The target was a bacterial GIY-YIG domain-containing protein, possibly a single domain of a longer chain. The site combined a helix face, neighbouring strands and nearby loops, with hydrophobic side chains set among charged ones. The binder was a 114-residue nanobody.

Target sequence: MCYVYVLQSEKDRGLYIGFTANLRRRLAEHQQGVSISTKSRRPWRLIYYEAYLEKLDAEGREKFLKSGAGRTFLKKQLRNHFELFPLTPRDLT

Starting nanobody: QVQLVESGGGLVQAEGSLRLSCLVSGDDFESYDLGWYRQAPGKQREFVARIDFLDLLFYADSVRGRFTISKDNSKKTLYLQMGSLQPEDTAVYYCRLLSGGDYWGQGTQVTVSS

This is the structural model for those sequences.
């Protein structure tokens, strides 16, 4: 199983989108500050994930979610969550 | 709809321990994202610890190794075991539910004397 996941920062309310074969381990790494790209924006919340049998399908989905169309999809799919925990303007553009 | 009721706060000497409890009224307790936050006088409310729907535990750097978050699904209760308390840990501690809504408890005062 390969996972594509979306984190929301409690510090700045912005998103981080990633890919992993081990979701539990990768989430723990983000929270422990092992990943330099996410360390300064802790704490993180997992707000969305998808599981794929094929790695290439998960990688393709990661690329989509990082695109403008993918961000529009996330805003619509998670509209009730973002009503409570709004995105920053950076992730809206 | 959901209510959060903290208890267990109080006055304790430095190096002491306290255990905070939070009773959560909700049907899906075991799948909730639950956390502890605190606010010291004159400061912004800050993250302390969280347990998520995958039962992963997260801690602020300032409390890692001293505090332990846990829960009891049968009692619908979230816990914070606080050890090696210092005067800097003095704050109002809040229980928070972050899934299915954004709910806060009333807070419980923890005061650590030197």

All structures and binding effects described here were computed, and nothing was measured. Numbering runs sequentially along each chain, without an antibody scheme.

At the start, the nanobody's CDR2 lay against target R24, L27, Q31, L46 and Y49, while CDR3 reached target R45 and F85. Binder R50 and R96 formed salt bridges with target E10, binder D33 with target R45, and binder D61 with target R42. Each candidate was made from the working design, the best so far, and compared with it. All edits were to the nanobody.

## Candidate 1: R50S

R50S gave a large predicted loss. This CDR2 arginine had formed a salt bridge with target E10 and a hydrogen bond to the backbone of target W44. With serine, the complex could not be modelled reliably. Serine has neither the charge nor the reach of arginine, which suggested that the long, basic side chain helped anchor the binder.

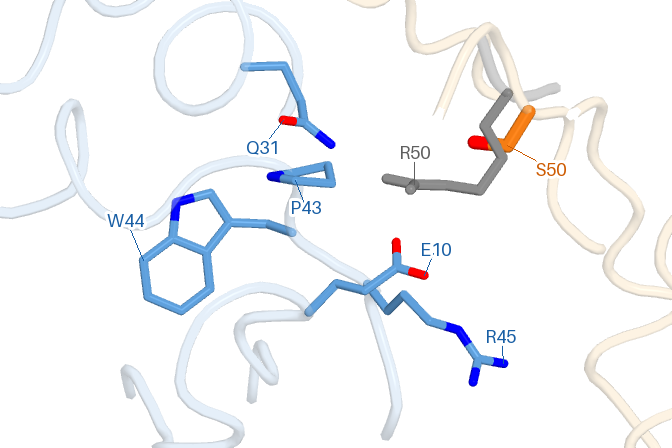
R50S near target E10, P43, W44 and R45, with the old side chain gray, the new one orange and target residues blue. Here and below, any dashes link polar atoms that lie close in one sampled model; only those that persist from model to model count as bonds in the text.

## Candidate 2: R50Y + R96G

R50Y + R96G ranked far lower, and its placement on the target was uncertain. R50 in CDR2 and R96 in CDR3 had both paired with target E10. Tyrosine can donate a hydrogen bond but carries no positive charge, and glycine has no side chain, so the glutamate was probably left poorly complemented.

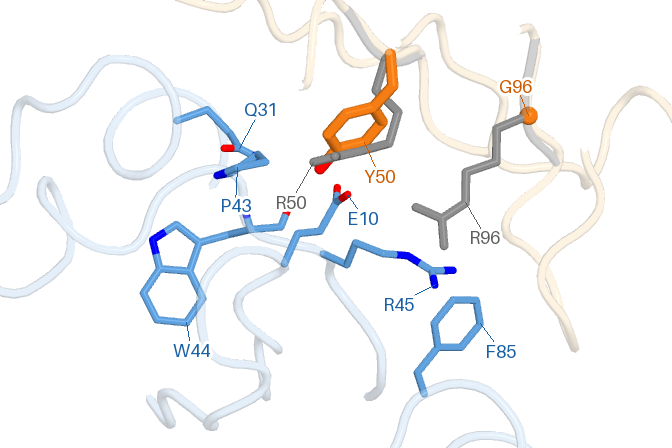
R50Y + R96G laid onto the earlier design's pose, near target E10, W44, R45 and F85.

## Candidate 3: D33N + R50K + F53L + L54F

This combination was predicted to be severely damaging, and no dependable binding geometry emerged. D33N removed the CDR1 charge that had paired with target R45. In CDR2, F53 had rested against target L46 and Y49, and L54 had a backbone hydrogen bond with target R24. R50K kept a positive charge, but with so much else changed, lysine's suitability as a partner for target E10 remained open.

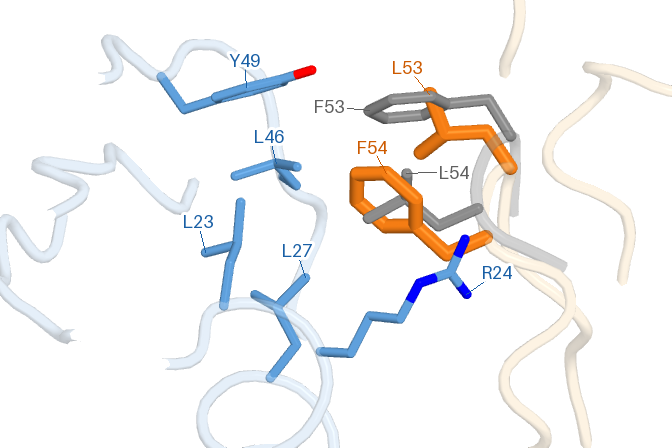
L54F and F53L near target L23, R24, L27, L46 and Y49.

## Candidate 4: D28T + L34I + D52N + F58L

These edits together produced a predicted gain and became the working design. CDR1 positions 28 and 34 had no consistent target contact before or after. In CDR2, N52 brushed target L27 and L46, where aspartate had made no steady contact, and L58 kept phenylalanine's contact with target Q31. Framework Y37 also settled against target E10. A neutral amide may have suited the nearby leucines better than a carboxylate, though no edit was tested alone.

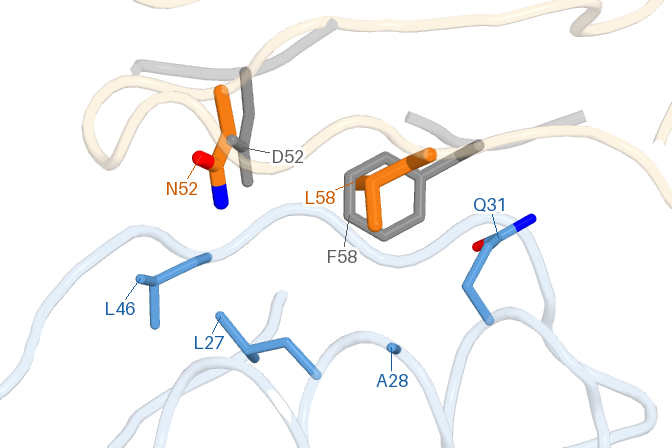
F58L and D52N near target L27, A28, Q31 and L46.

## Candidate 5: L54I + L57P

L54I + L57P was expected to be a stronger binder, and both CDR2 edits were carried forward. Like the leucine in the working design, I54 touched target L23, L46 and Y49 and made a backbone hydrogen bond with R24. Position 57 stayed off the target.

Nearby, binder F53 gained contact with target I47, and binder D55 a backbone hydrogen bond with target R24. Branched isoleucine and rigid proline both restrict the backbone, so they may have favored a better-fitting loop. Binder R50 lost its bond to target W44 and approached the like-charged target R45, suggesting that its salt bridge with E10 mattered more.

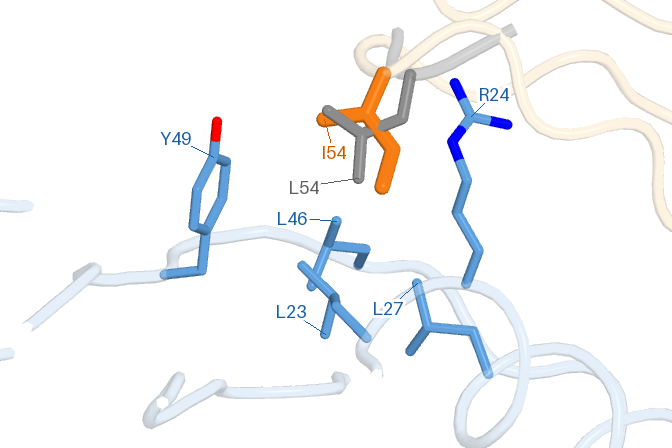
L54I among target L23, R24, L27, L46 and Y49.

## Candidate 6: F53W + I54V + L58V + L98Y

A large predicted loss followed these edits. W53 kept target Y49 but lost L46 and I47. V54 only grazed target Y49, giving up L23, L46 and the backbone bond with R24, while V58 retained target Q31 but lost A28. In CDR3, Y98 met target R45 and F85 just as leucine had. The thinner hydrophobic contact across CDR2 was the likeliest cause, even though binder R50 regained its bond to target W44.

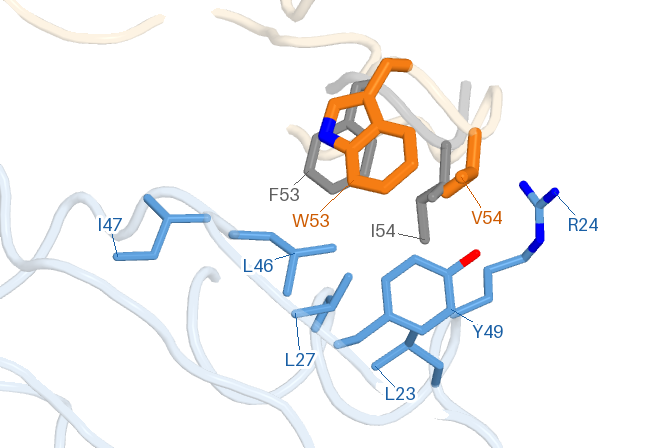
I54V and F53W near target L23, R24, L46, I47 and Y49.

## Candidate 7: L56E + L58R

L56E + L58R was predicted to be strongly deleterious, leaving the binder's position unresolved. In CDR2, L56 had lain against target R24 and L27, and L58 against target A28 and Q31. Glutamate beside an arginine might look attractive, but burying charges is costly, and this helix face appeared to favor nonpolar cover.

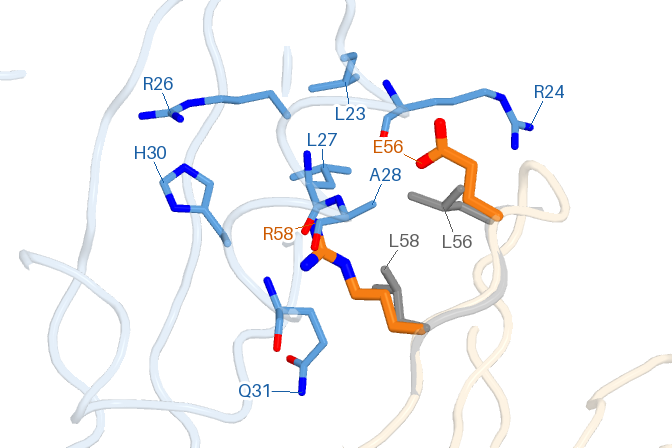
L58R and L56E laid onto the earlier design's pose, near target R24, L27, A28 and Q31.

## Candidate 8: R50G + F53L + D55L + Y59F

This set of CDR2 edits ranked much lower and yielded no trustworthy complex. R50G removed a salt bridge with target E10, and F53L altered the side chain covering target L46, I47 and Y49. Binder D55 and Y59 had made backbone hydrogen bonds with target R24 and Q31, respectively. Given candidate 1, losing the arginine could have been enough, so little could be inferred about the rest.

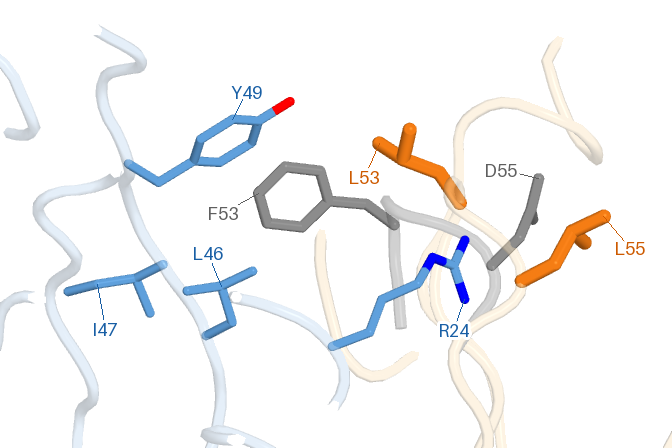
F53L and D55L laid onto the earlier design's pose, near target R24, L46, I47 and Y49.

## Candidate 9: D102V

With D102V alone, the nanobody was expected to be a much weaker binder, and its docking became uncertain. The CDR3 aspartate had leaned against target F85, seemingly a good neighbour for valine, so the contacts did not explain the result. The carboxylate may instead have supported the loop's shape or local charge balance.

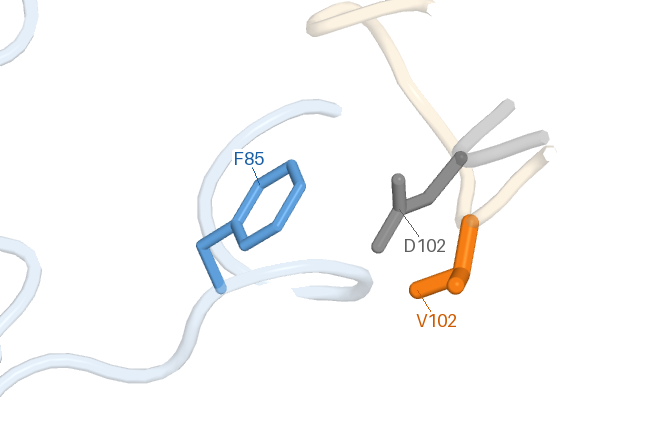
D102V laid onto the earlier design's pose, beside target F85.

## Candidate 10: L56I + Y59F + R96S + D102E

These edits were predicted to be damaging. I56 kept target R24 but lost L27, F59 only skimmed target Q31 without the earlier backbone bond, and S96 gave up the salt bridge with target E10. E102 preserved both the negative charge and the contact with target F85.

Binder L58 picked up target L27, but binder F53 lost target I47, and binder I54 lost target L23 and its bond with R24. The pattern suggested a general loosening of CDR2 that could not be assigned to one edit.

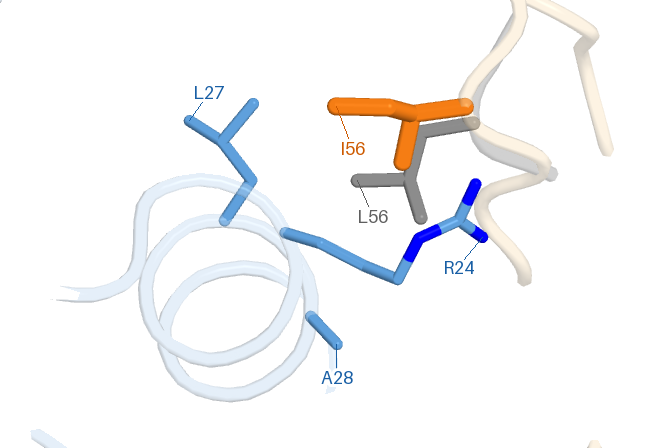
L56I beside target R24, L27 and A28.

## Candidate 11: R50Q + F53Y

For R50Q + F53Y the predicted loss was large, with no reliable arrangement of the two chains. Glutamine can form hydrogen bonds but could not replace the salt bridge with target E10, in keeping with the other losses of charge at this position. Tyrosine added a hydroxyl to the ring that had contacted target L46, I47 and Y49, with an unknown effect of its own.

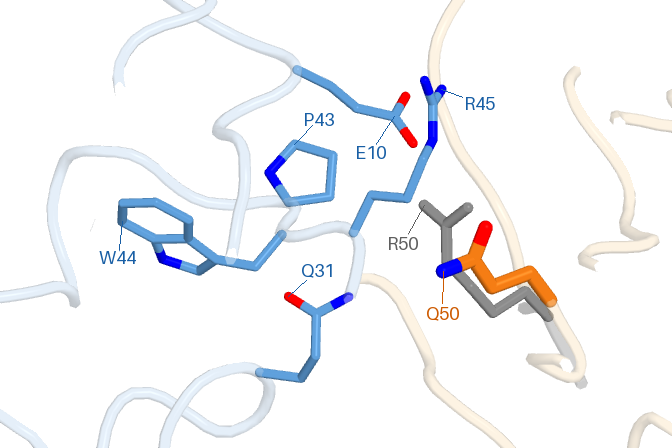
R50Q near target E10, Q31, P43, W44 and R45.

## Candidate 12: R96W + L98W

R96W + L98W ranked far below the working design, and its binding mode was unclear. In CDR3, R96 had paired with target E10, while L98 had fitted against target R45 and F85. The tryptophans removed a charge and added considerable bulk, possibly more than this part of the interface could hold.

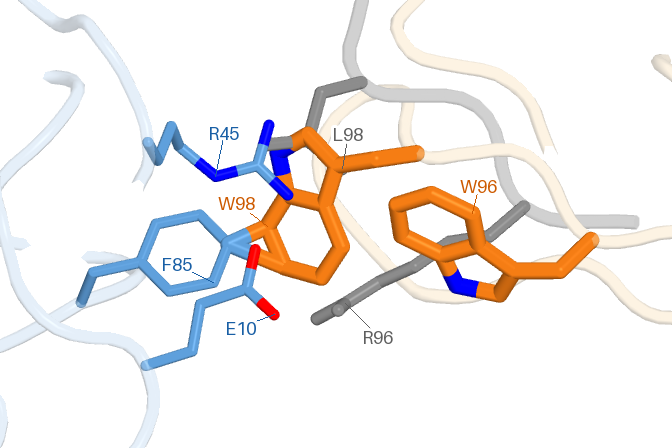
L98W and R96W near target E10, R45 and F85.

## Candidate 13: N52F

N52F was predicted to be highly deleterious, and the binder could no longer be placed with confidence. The CDR2 asparagine had only lightly touched target L27 and L46. Those leucines might seem to invite a larger hydrophobic group, but a phenyl ring may have crowded the loop or removed polar bonds that shaped it.

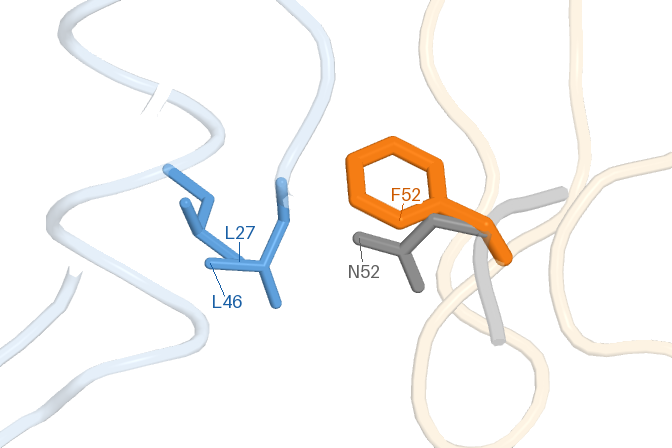
N52F beside target L27 and L46.

## Candidate 14: F53I

F53I was predicted to be beneficial and became the working design. Phenylalanine had contacted target L46, I47 and Y49, whereas isoleucine touched only L46, so added contact at this position could not explain the gain. The compact, branched side chain may have let the rest of CDR2 sit better. Leucine, tryptophan and tyrosine had appeared here only alongside other edits, which prevented a direct comparison.

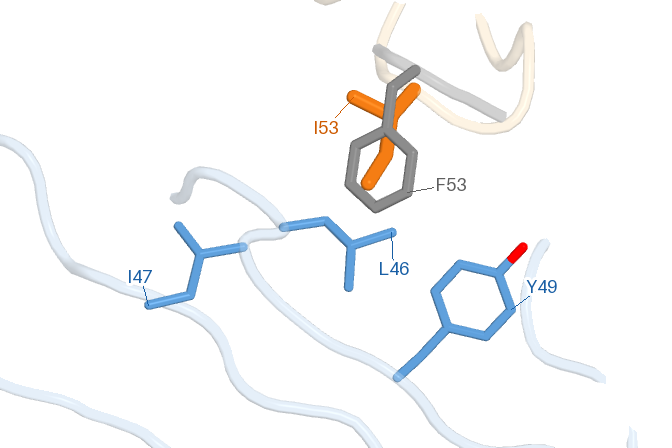
F53I near target L46, I47 and Y49.

## Candidate 15: I54W + L56Q + R96E + D102M

The combination was expected to be a far weaker binder and had no well-defined position on the target. I54W put a bulky ring where isoleucine had nestled among target L23, L27, L46 and Y49, and L56Q made the contact with target R24 and L27 polar. Binder R96 by now sat near target R45 without its bridge to E10, so reversing its charge looked reasonable. Any benefit could have been masked by the CDR2 edits or by D102M, which removed the acid beside target F85.

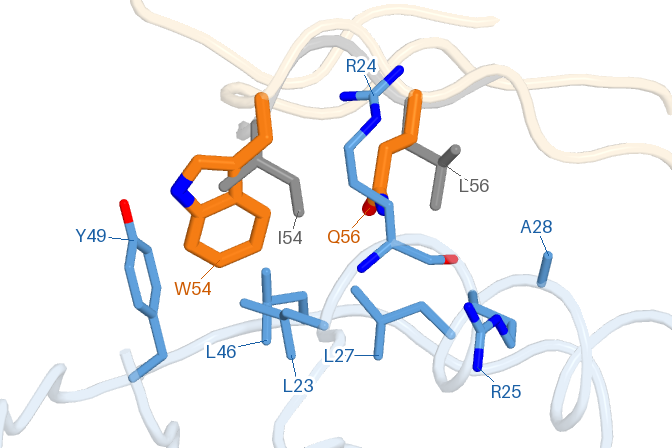
I54W and L56Q laid onto the earlier design's pose, near target L23, R24, L27, L46 and Y49.

## Candidate 16: N52D + I54L + L98I + S99R

Despite several conservative swaps, this candidate ranked far lower. D52 lost its light contact with target L46, and L54 lost target L27 while keeping its other partners. In CDR3, I98 still met target R45 and F85, and position 99 remained off the target.

Binder R50 regained its bond to target W44. However, binder D55 and Y59 lost their backbone bonds with target R24 and Q31, and binder L58 lost target A28. Restoring the starting residues at 52 and 54 may have unseated CDR2 from the helix, though the CDR3 edits could also have contributed.

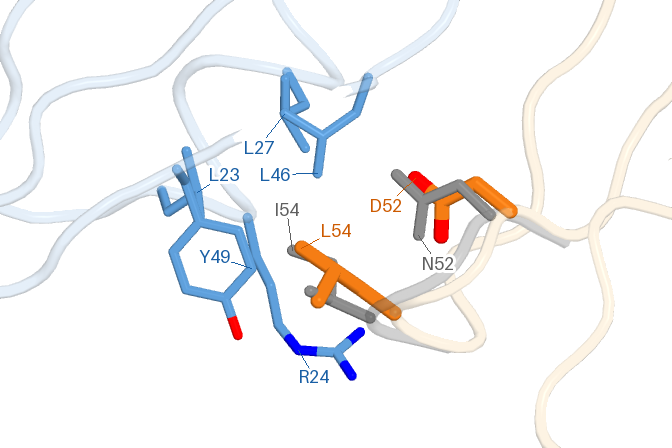
I54L and N52D near target L23, R24, L27, L46 and Y49.

## The final design and what the target favored

Candidate 14 was the overall best, carrying D28T + L34I + D52N + F53I + L54I + L57P + F58L. It ranked far higher than the start and had a confidently predicted interface.

Final nanobody: QVQLVESGGGLVQAEGSLRLSCLVSGDTFESYDIGWYRQAPGKQREFVARINIIDLPLYADSVRGRFTISKDNSKKTLYLQMGSLQPEDTAVYYCRLLSGGDYWGQGTQVTVSS

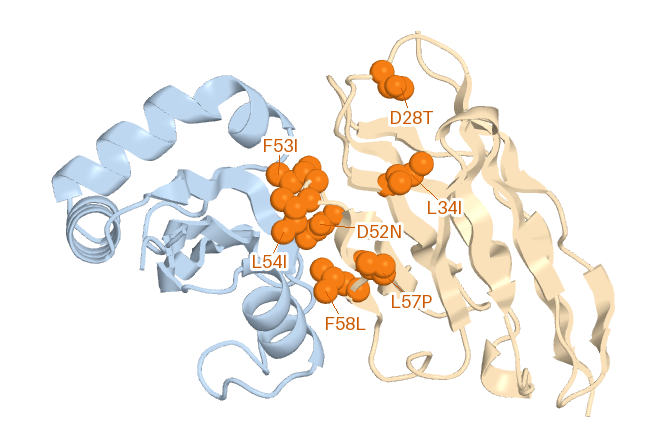
The final complex, with the target pale blue, the binder pale orange and side chains that differ from the start as orange spheres.

The predictions favored medium-sized aliphatic side chains across CDR2: I53 against target L46, I54 among target L23, L27, L46 and Y49, L56 against R24 and L27, and L58 against A28 and Q31. Binder I54, D55 and Y59 added backbone hydrogen bonds with that helix, while N52 and P57 may have helped shape the loop. Of the retained edits, only F53I was tested alone.

Around this patch, the predictions favored keeping binder R50 opposite target E10, and aspartate at binder 102, which lay with L98 against target F85. The final model also retained untested framework contacts, with Y37 bonding to target E10 and R45, F47 against target P43, and D61 paired with target R42. Binder D33 still paired with target R45.

The clearest things to avoid, each predicted to be damaging alone, were serine at binder 50, phenylalanine at 52 and valine at 102. Combined edits also argued, less directly, against charges at 56 and 58, tryptophans in the contacting loops, and shrinking the side chains at 54 and 58 to valine.